Target, a DsrE family protein from Pseudonocardia: MSSDRPVRVVVQHDTIDRDAVRAVTNLLRALPGARVRLVLHGPAVLTSRADLTELDDLPPEAEVVACRTALRDRGIDPADLRPDVGTVPSGVAEVVQLQHDGWSYLRV

Starting binder, a nanobody (VHH) of 119 residues: QVQLQESGGGLVQAGGSLRLSCAASGSIPSENPGGWYRQAPGKLRELVAAILTDDKTVYADSVKGRFTISRDNAKNTVYLQMNSLKAEDTAVYYCNAVDIEGSLRLPYWGQGTQVTVSS

Backbone model:
């Protein structure tokens, strides 16, 4: 009998690259049915812009949010984000809150 | 409760055209950012086209000049006009839209509509 509670993983990423997409893809391949939330911090929020392609290959079941503070610090208007990217007020608070709620943590 | 419903998919010959519709119910205004994504067999989902709050549009390079995203705010609907269709456009197409609540931005997704382009 399979577990009724899926693995839940918060993935923290703060660099401008495709490493988070690769890691989330490998994670979901290894743990089918896991719930994954990718939290973009610092410079990584640049990849959330609609005119960029670094997130194109993100698995559709992954949820992605950008830190609003990091967007503001970099002059990125949330209106210019990809429609598949959400935002939260504070990325660090999101990571802490999810761990408090029982999510596993992975830094990539 | 927000619901997005795609329609307009189907089977079409190469060189043909389709228009996809994404109708939103609930409280999400169509003026909020929305987009069309596609997932072909054996591939991951990619952004095809997005329409942003200020009506700026973004297109994947593979569809520029052939696809046009638009919206009709009176009908709370976003459209994707797909012309000059090619076999590589075969995919499930998903629409999304965002709900914006203060500092939170929450993406919502439709269930997908199949587009199949025959040669």
């Amino acid at each position: 009998m399979s577990s009724d509670r899926p693995v839940r993983v918060v993935v923290q990423h703060d660099t401008i690259d495709r490493d988070a997409v690769r890691a989330v893809t490998n994670l979901l391949r290894a743990l089918p049915g896991a719930r994954v939330r990718l939290v973009l911090h610092g410079p990584a929020v640049l990849t959330s812009r609609a005119d960029l392609t670094e997130l194109d290959d993100l698995p559709p079941e992954a949820e992605v949010v950008a830190c609003r503070t990091a967007l503001r610090d970099r002059g990125i208007d949330p209106a210019d984000l990809r429609p598949d990217v959400g935002t939260v007020p504070s990325g660090v608070a999101e990571v802490v809150q999810l761990q408090h709620d029982g999510w596993s943590y992975l830094r990539v | 409760q927000v619901q997005l419903q795609e329609s307009g998919g189907g089977l079409v010959q190469a060189g043909g055209s389709l228009r996809l519709s994404c109708a939103a119910s609930g409280s999400i205004p169509s003026e909020n950012p929305g987009g069309w994504y596609r997932q072909a067999p054996g591939k991951l989902r990619e952004l095809v086209a997005a329409i942003l709050t200020d009506d700026k549009t973004v297109y994947a390079d593979s569809v520029k000049g052939r696809f046009t995203i638009s919206r009709d705010n009176a009908k709370n609907t976003v459209y994707l006009q797909m012309n000059s269709l090619k076999a590589e456009d075969t995919a499930v197409y998903y629409c999304n839209a965002v709900d914006i609540e203060g500092s939170l931005r929450l993406p919502y997704w439709g269930q997908g509509t199949q587009v199949t382009v025959s040669s």

Numbering is sequential along each chain rather than by an antibody scheme. The site centers on target P78 to P89, running from a helix through a loop into a strand, with A50, D57, P60 and R68 around it. At the start, binder CDR3 lies along the strand, CDR2 meets target A50, D80 and P83, and framework Y37 and W109 touch target D84.

All structures and effects reported here are computed, not measured. Each step edits the template, the best design so far.

## Step 1: L52A/G102L

With L52A/G102L installed, the binder is predicted to be far inferior. In the template, L52 in CDR2 rests against target A50 and D80, and G102 in CDR3 grazes target R68. The variant cannot be placed reliably, so lost bulk at 52 and added bulk at 102 are both possible causes.

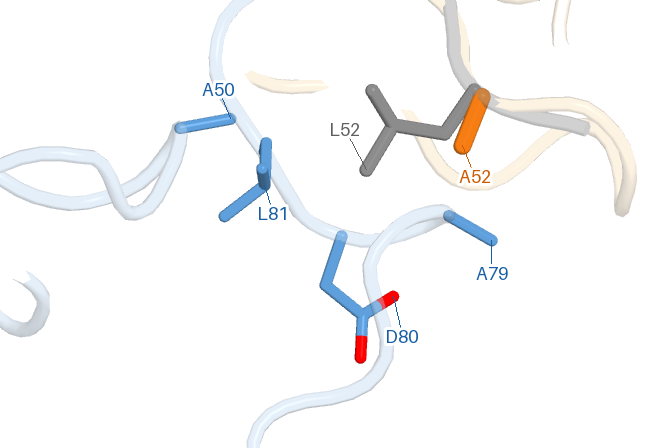
L52A near target A50, A79, D80 and L81, with the variant laid onto the earlier pose, the old side chain gray, the new one orange and target residues blue. Throughout, dashed lines are the polar contacts of just the one model drawn; the text counts only contacts that most of the models share.

## Step 2: N32D/T53P/S103E

Against the template, N32D/T53P/S103E wins on predicted affinity. E103 in CDR3 keeps serine's contacts with target T87 and P89, while its longer, acidic side chain lies against target R68 and forms a salt bridge with R72. P53 in CDR2 firms up a faint contact with target A79. Position 32 in CDR1 has no steady contact before or after. Charge pairing is a plausible contributor, though not isolated, and all three edits carry forward.

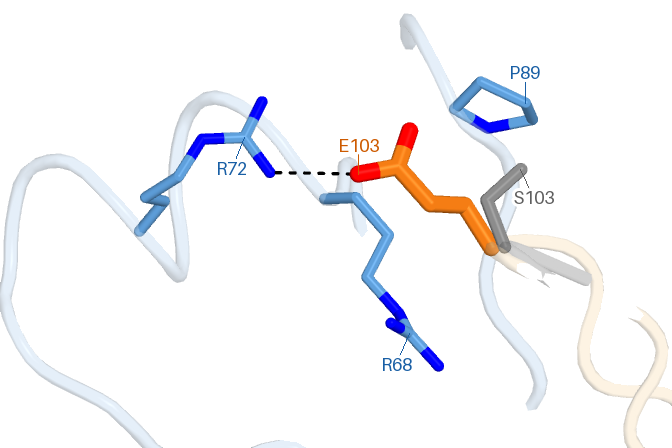
S103E with target R68, R72 and P89.

## Step 3: P33A/G34A

Introduced into CDR1, P33A/G34A gives a predicted affinity that is greatly improved. A33 settles against target P83, which proline only brushed, while position 34 stays at the margin of that residue. Binder L104 also regains contact with target V88. A small methyl group suits the nonpolar proline ring, but the contact changes are modest for so large a gain, and loop shape may matter too. Both edits join the template.

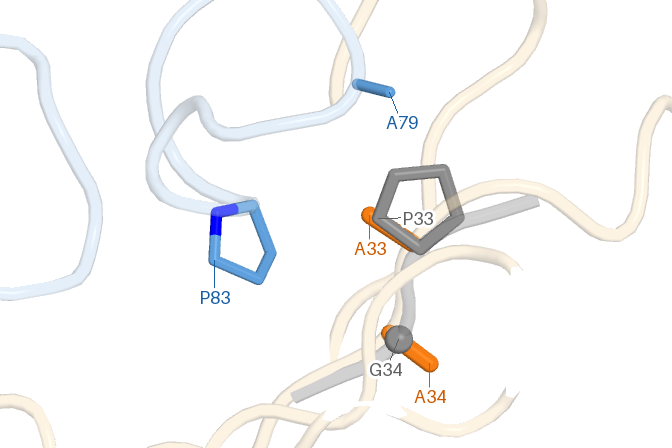
P33A/G34A with target A79 and P83.

## Step 4: P53E/G102A

With P53E/G102A in place, the binder is expected to be much weaker. E53 still meets target A79, and A102 gains a backbone hydrogen bond to target R68. However, binder E103 loses its bonds to target R68 and R72, and binder R105 loses its bond to target P78. New contacts from binder I100 and P107 evidently do not compensate.

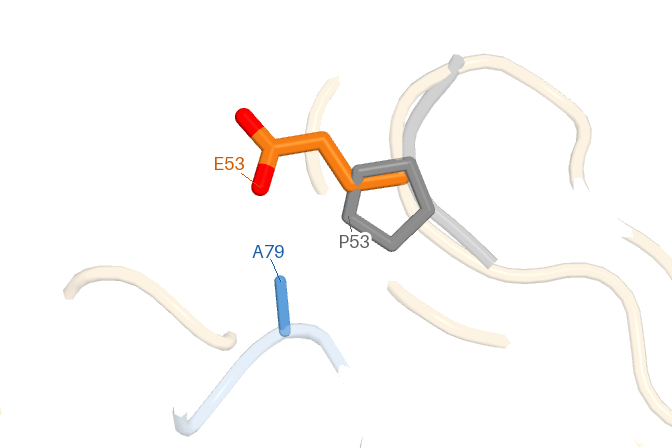
P53E with target A79.

## Step 5: G102Q/P107L

The G102Q/P107L variant loses heavily to the template on modelled affinity. Q102 holds no steady contact, and L107 in CDR3 keeps target D84 and V85 but lets go of G86. Between them, binder E103 and L104 leave target P89 and V88, and binder R105 loses its backbone pairing with target T87. Glycine's freedom and proline's rigidity may both help CDR3 follow the strand.

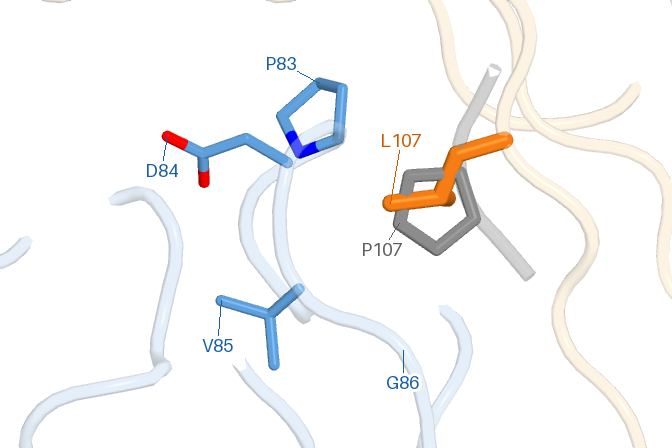
P107L with target P83, D84, V85 and G86.

## Step 6: A34K/P53Y/R105L

A34K/P53Y/R105L gives a computed affinity that is severely compromised. K34 and Y53 make much the same contacts as their predecessors. R105 donates hydrogen bonds to the backbone of target P78, L81, R82 and V85, which a leucine side chain cannot do, and L105 retains only the backbone pairing with target T87. Binder E103 also loses its salt bridge. The missing arginine is the likeliest cause.

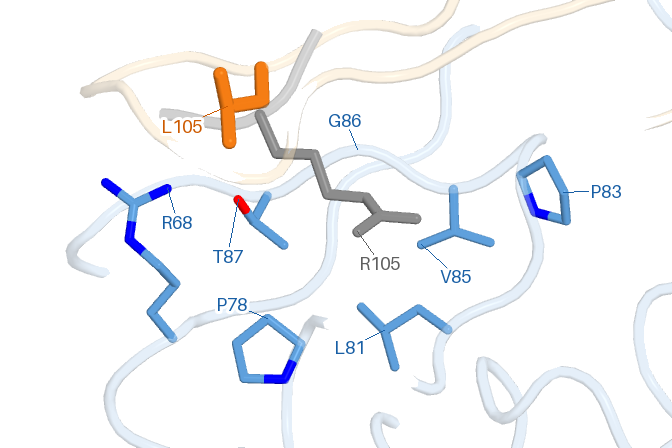
R105L with target R68, P78, L81, P83, V85, G86 and T87.

## Step 7: I100T/L104I

With I100T/L104I installed in CDR3, the model predicts a superior binder. I100 has no steady partner, whereas the smaller, polar T100 lightly touches target R68. I104 keeps leucine's contact with target P89 and gives up V88. These contacts do not explain the gain, though beta-branched residues may favor an extended loop. Both edits carry forward.

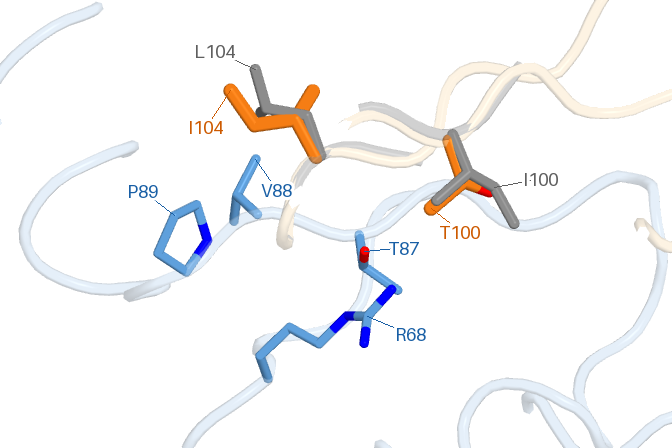
L104I/I100T with target R68, T87, V88 and P89.

## Step 8: N96L/R105Y

Against the template, N96L/R105Y loses by a wide margin on predicted affinity, and its position on the target is uncertain. N96 in CDR3 hydrogen bonds to the backbone of target P83, which leucine's side chain cannot do. Tyrosine is unlikely to reach the spread of carbonyls that R105 engages. Either loss could be decisive.

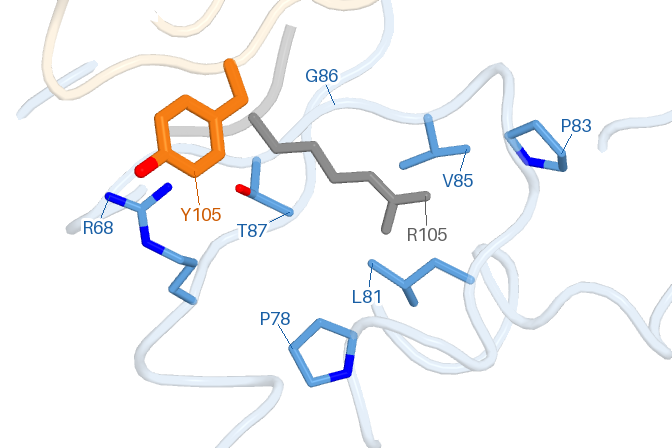
R105Y with target R68, P78, L81, P83, V85, G86 and T87.

## Step 9: R105L/P107T

Introduced together, R105L/P107T sharply lowers the expected affinity. No dependable complex emerges. The edits remove both arginine's hydrogen bond donors and the proline ring that covers target D84 to G86, so CDR3 probably loses much of its hold on this stretch.

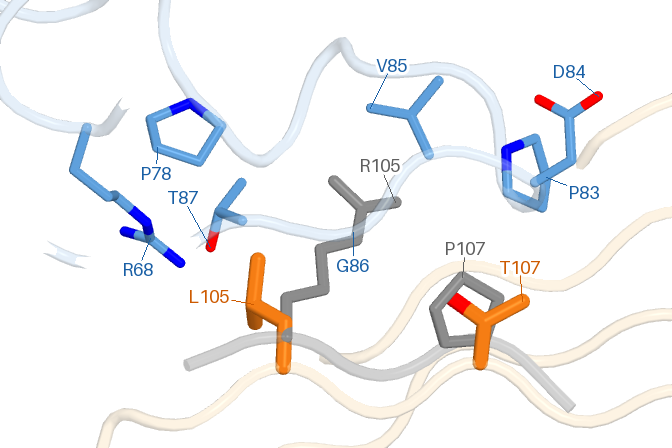
R105L/P107T, with the variant laid onto the earlier pose, beside target R68, P78, P83 to G86 and T87.

## Step 10: G35Y/V98T/R105Y

With G35Y/V98T/R105Y, the binder is predicted to be far poorer, with no trustworthy placement. In the template, G35 in CDR1 skims target P83 and V98 in CDR3 presses against it. Tyrosine may crowd that space, and threonine makes it more polar, but the loss of R105 could suffice alone.

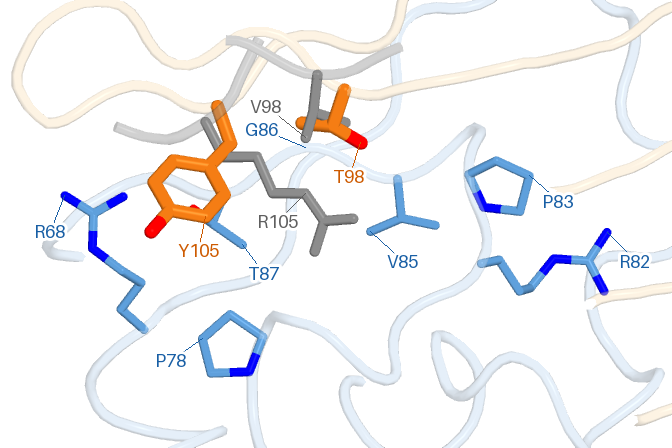
R105Y/V98T with target R68, P78, R82, P83, V85, G86 and T87.

## Step 11: G35L/N96I/V98I

The G35L/N96I/V98I variant falls far behind the template on computed affinity. Its pose is unresolved even with R105 present. All three positions face target P83, and the edits add nonpolar bulk while removing the N96 amide. The ring seems to need a close fit more than extra hydrophobic surface.

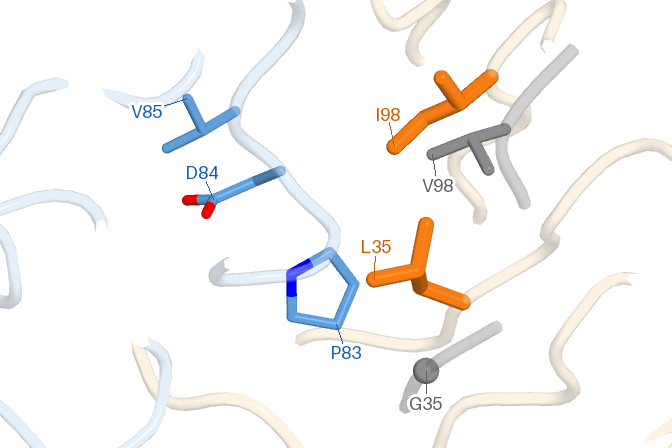
V98I/G35L with target P83, D84 and V85.

## Step 12: P53L/E103Q

P53L/E103Q gives a predicted affinity that is much reduced. L53 still touches target A79. Q103 resembles glutamate without its charge, and it keeps target P89 but loses the R72 salt bridge and the T87 bond. Like charges now sit close, binder R105 by target R68 and binder D54 by target D80, and framework R45 and E46 lose contacts with target P60 and D56. This fits a role for the acid at 103, although P53L may contribute.

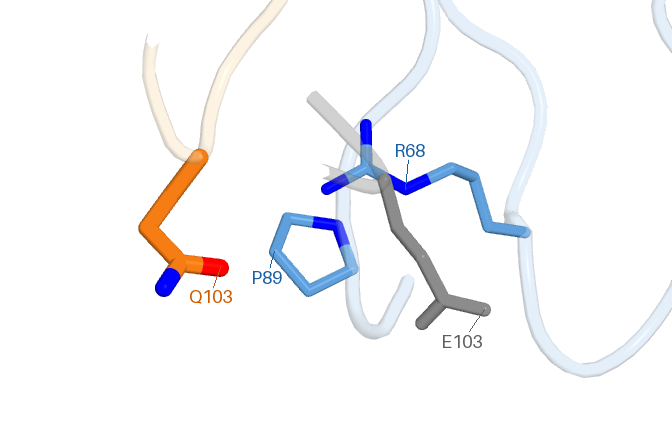
E103Q, with the old binder laid onto the new pose, beside target R68 and P89.

## Step 13: V58E/R105H

With V58E/R105H installed, the modelled binder is greatly inferior. E58 in CDR2 keeps target A50 and reaches D51, an unpromising partner for another acid. H105 bonds to target T87 but appears too short for the backbone between P78 and V85. Binder E103 gains a salt bridge with target R68, while framework contacts with target D56 and P60 are lost.

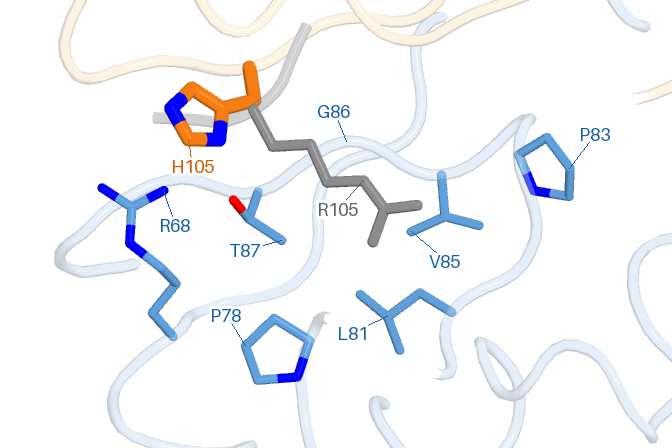
R105H with target R68, P78, L81, P83, V85, G86 and T87.

## Step 14: A34P/N96T

Against the template, A34P/N96T loses badly on expected affinity, and the model cannot settle on a complex. Both positions border target P83. Proline constrains the CDR1 backbone, and threonine, though polar, may not reach the carbonyl that N96 bonds to.

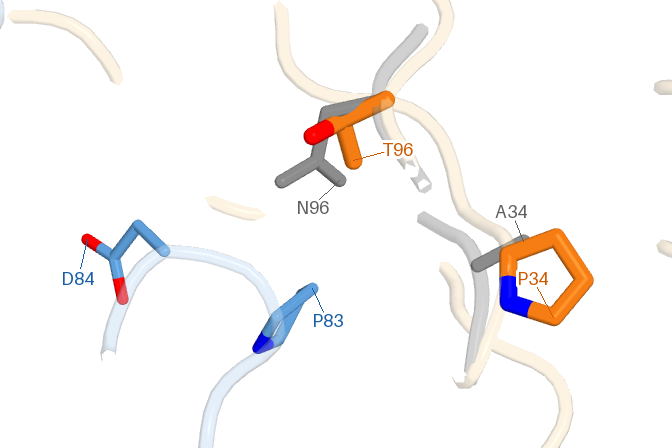
N96T/A34P with target P83 and D84.

## Step 15: G35F/P107V

Introduced into the binder, G35F/P107V causes a steep fall in predicted affinity. The binding geometry is too uncertain to read. Phenylalanine adds a large ring near target P83, and valine preserves the nonpolar character of P107 beside target D84 to G86 but not its fixed backbone.

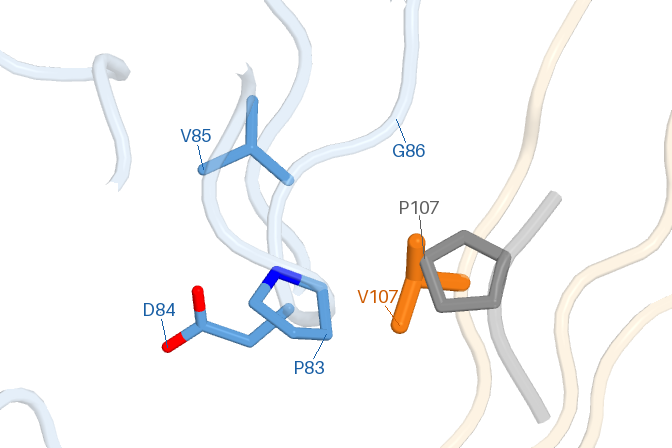
P107V with target P83, D84, V85 and G86.

## Step 16: P53A/I104T

With P53A/I104T, the binder is computed to be much weaker. A53 keeps target A79, while the smaller, polar T104 trades target P89 for V88. Framework R45 and E46 again lose contacts with target P60 and D56. Since threonine is also beta-branched, branching alone seems insufficient at 104, though losing P53 could instead be responsible.

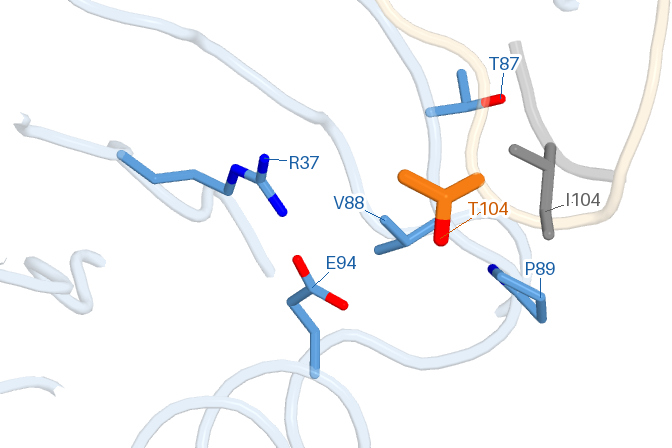
I104T with target R37, T87, V88, P89 and E94.

## Step 17: K56R/V58A/P107H

The K56R/V58A/P107H variant trails the template by far on predicted affinity and finds no convincing pose. K56 in CDR2 forms a salt bridge with target D80, which arginine could in principle keep. Alanine offers target A50 less surface than V58, and histidine replaces the compact P107 with a bulkier, polar ring. Their effects cannot be separated.

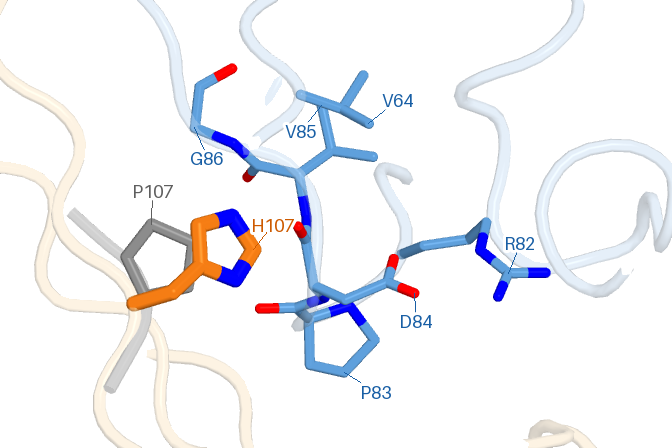
P107H, with the variant laid onto the earlier pose, beside target V64 and R82 to G86.

## Step 18: G35N/V98T

G35N/V98T gives a modelled affinity that is deeply compromised, with no reliable structure to inspect. Both edits put polar groups beside target P83. Aromatic, aliphatic and now polar replacements of G35 all appear in much weaker predictions, suggesting little room there, although each comes with other edits.

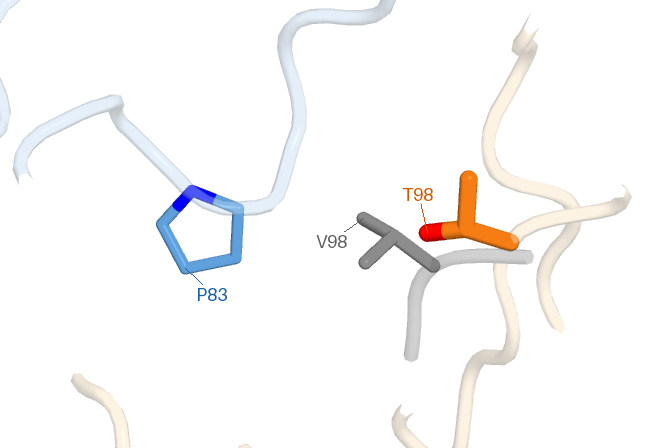
V98T with target P83.

## Step 19: P53A/E103L/R105K

With P53A/E103L/R105K installed, the binder is predicted to be far inferior. A53 stays against target A79, but L103 loses target R72, T87 and P89. K105 keeps the backbone pairing with target T87, yet misses the loop carbonyls and sits near the like-charged target R68. Framework contacts with target D56 and P60 also drop away. Positive charge alone apparently cannot replace arginine's broad set of donors.

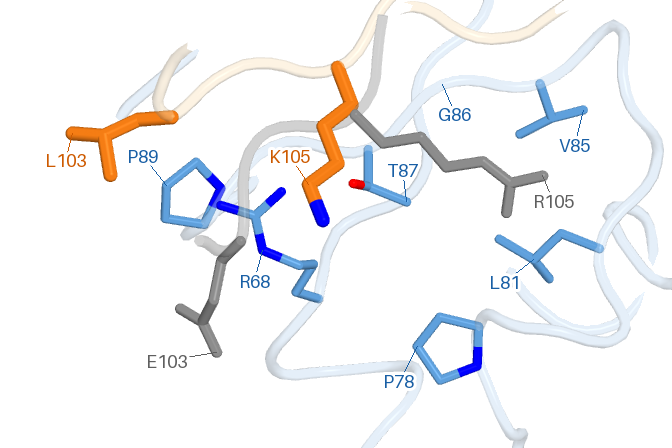
R105K/E103L with target R68, P78, L81, V85, G86, T87 and P89.

## What this target wants

The best design is the step 7 template, carrying N32D/P33A/G34A/T53P/I100T/S103E/L104I: QVQLQESGGGLVQAGGSLRLSCAASGSIPSEDAAGWYRQAPGKLRELVAAILPDDKTVYADSVKGRFTISRDNAKNTVYLQMNSLKAEDTAVYYCNAVDTEGEIRLPYWGQGTQVTVSS

Its modelled interface is confident, and its predicted binding is far better than that of the start.

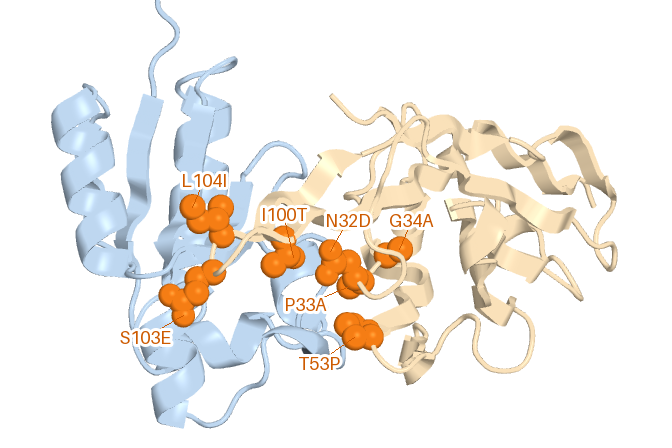
The whole final complex, with the target pale blue, the binder pale orange and side chains that differ from the start as orange spheres.

Every step combines edits, so preferences at single positions are inferences. The predictions favor arginine at binder 105, bonding to the target backbone at P78, L81, R82 and V85 while its own backbone pairs with T87. Around it they favor glutamate at 103 for target R68 and R72, a nonpolar isoleucine at 104 for target P89, and proline at 107 over target D84 to G86.

Target P83 appears best served by a close-fitting set of small binder residues: A33, A34, G35, A50 and V98, with N96 supplying a hydrogen bond. In CDR2, the favored design sets P53 against target A79, L52 and V58 against target A50, and K56 opposite target D80. Framework Y37 and W109 meet target D84, and binder L44 to L47 reach target D56, D57, P60 and R82.

The predictions disfavor replacing binder R105, even with lysine, neutralizing E103, giving up P53 or P107, adding side chains at G35 or G102, and crowding target P83 or changing the polarity around it.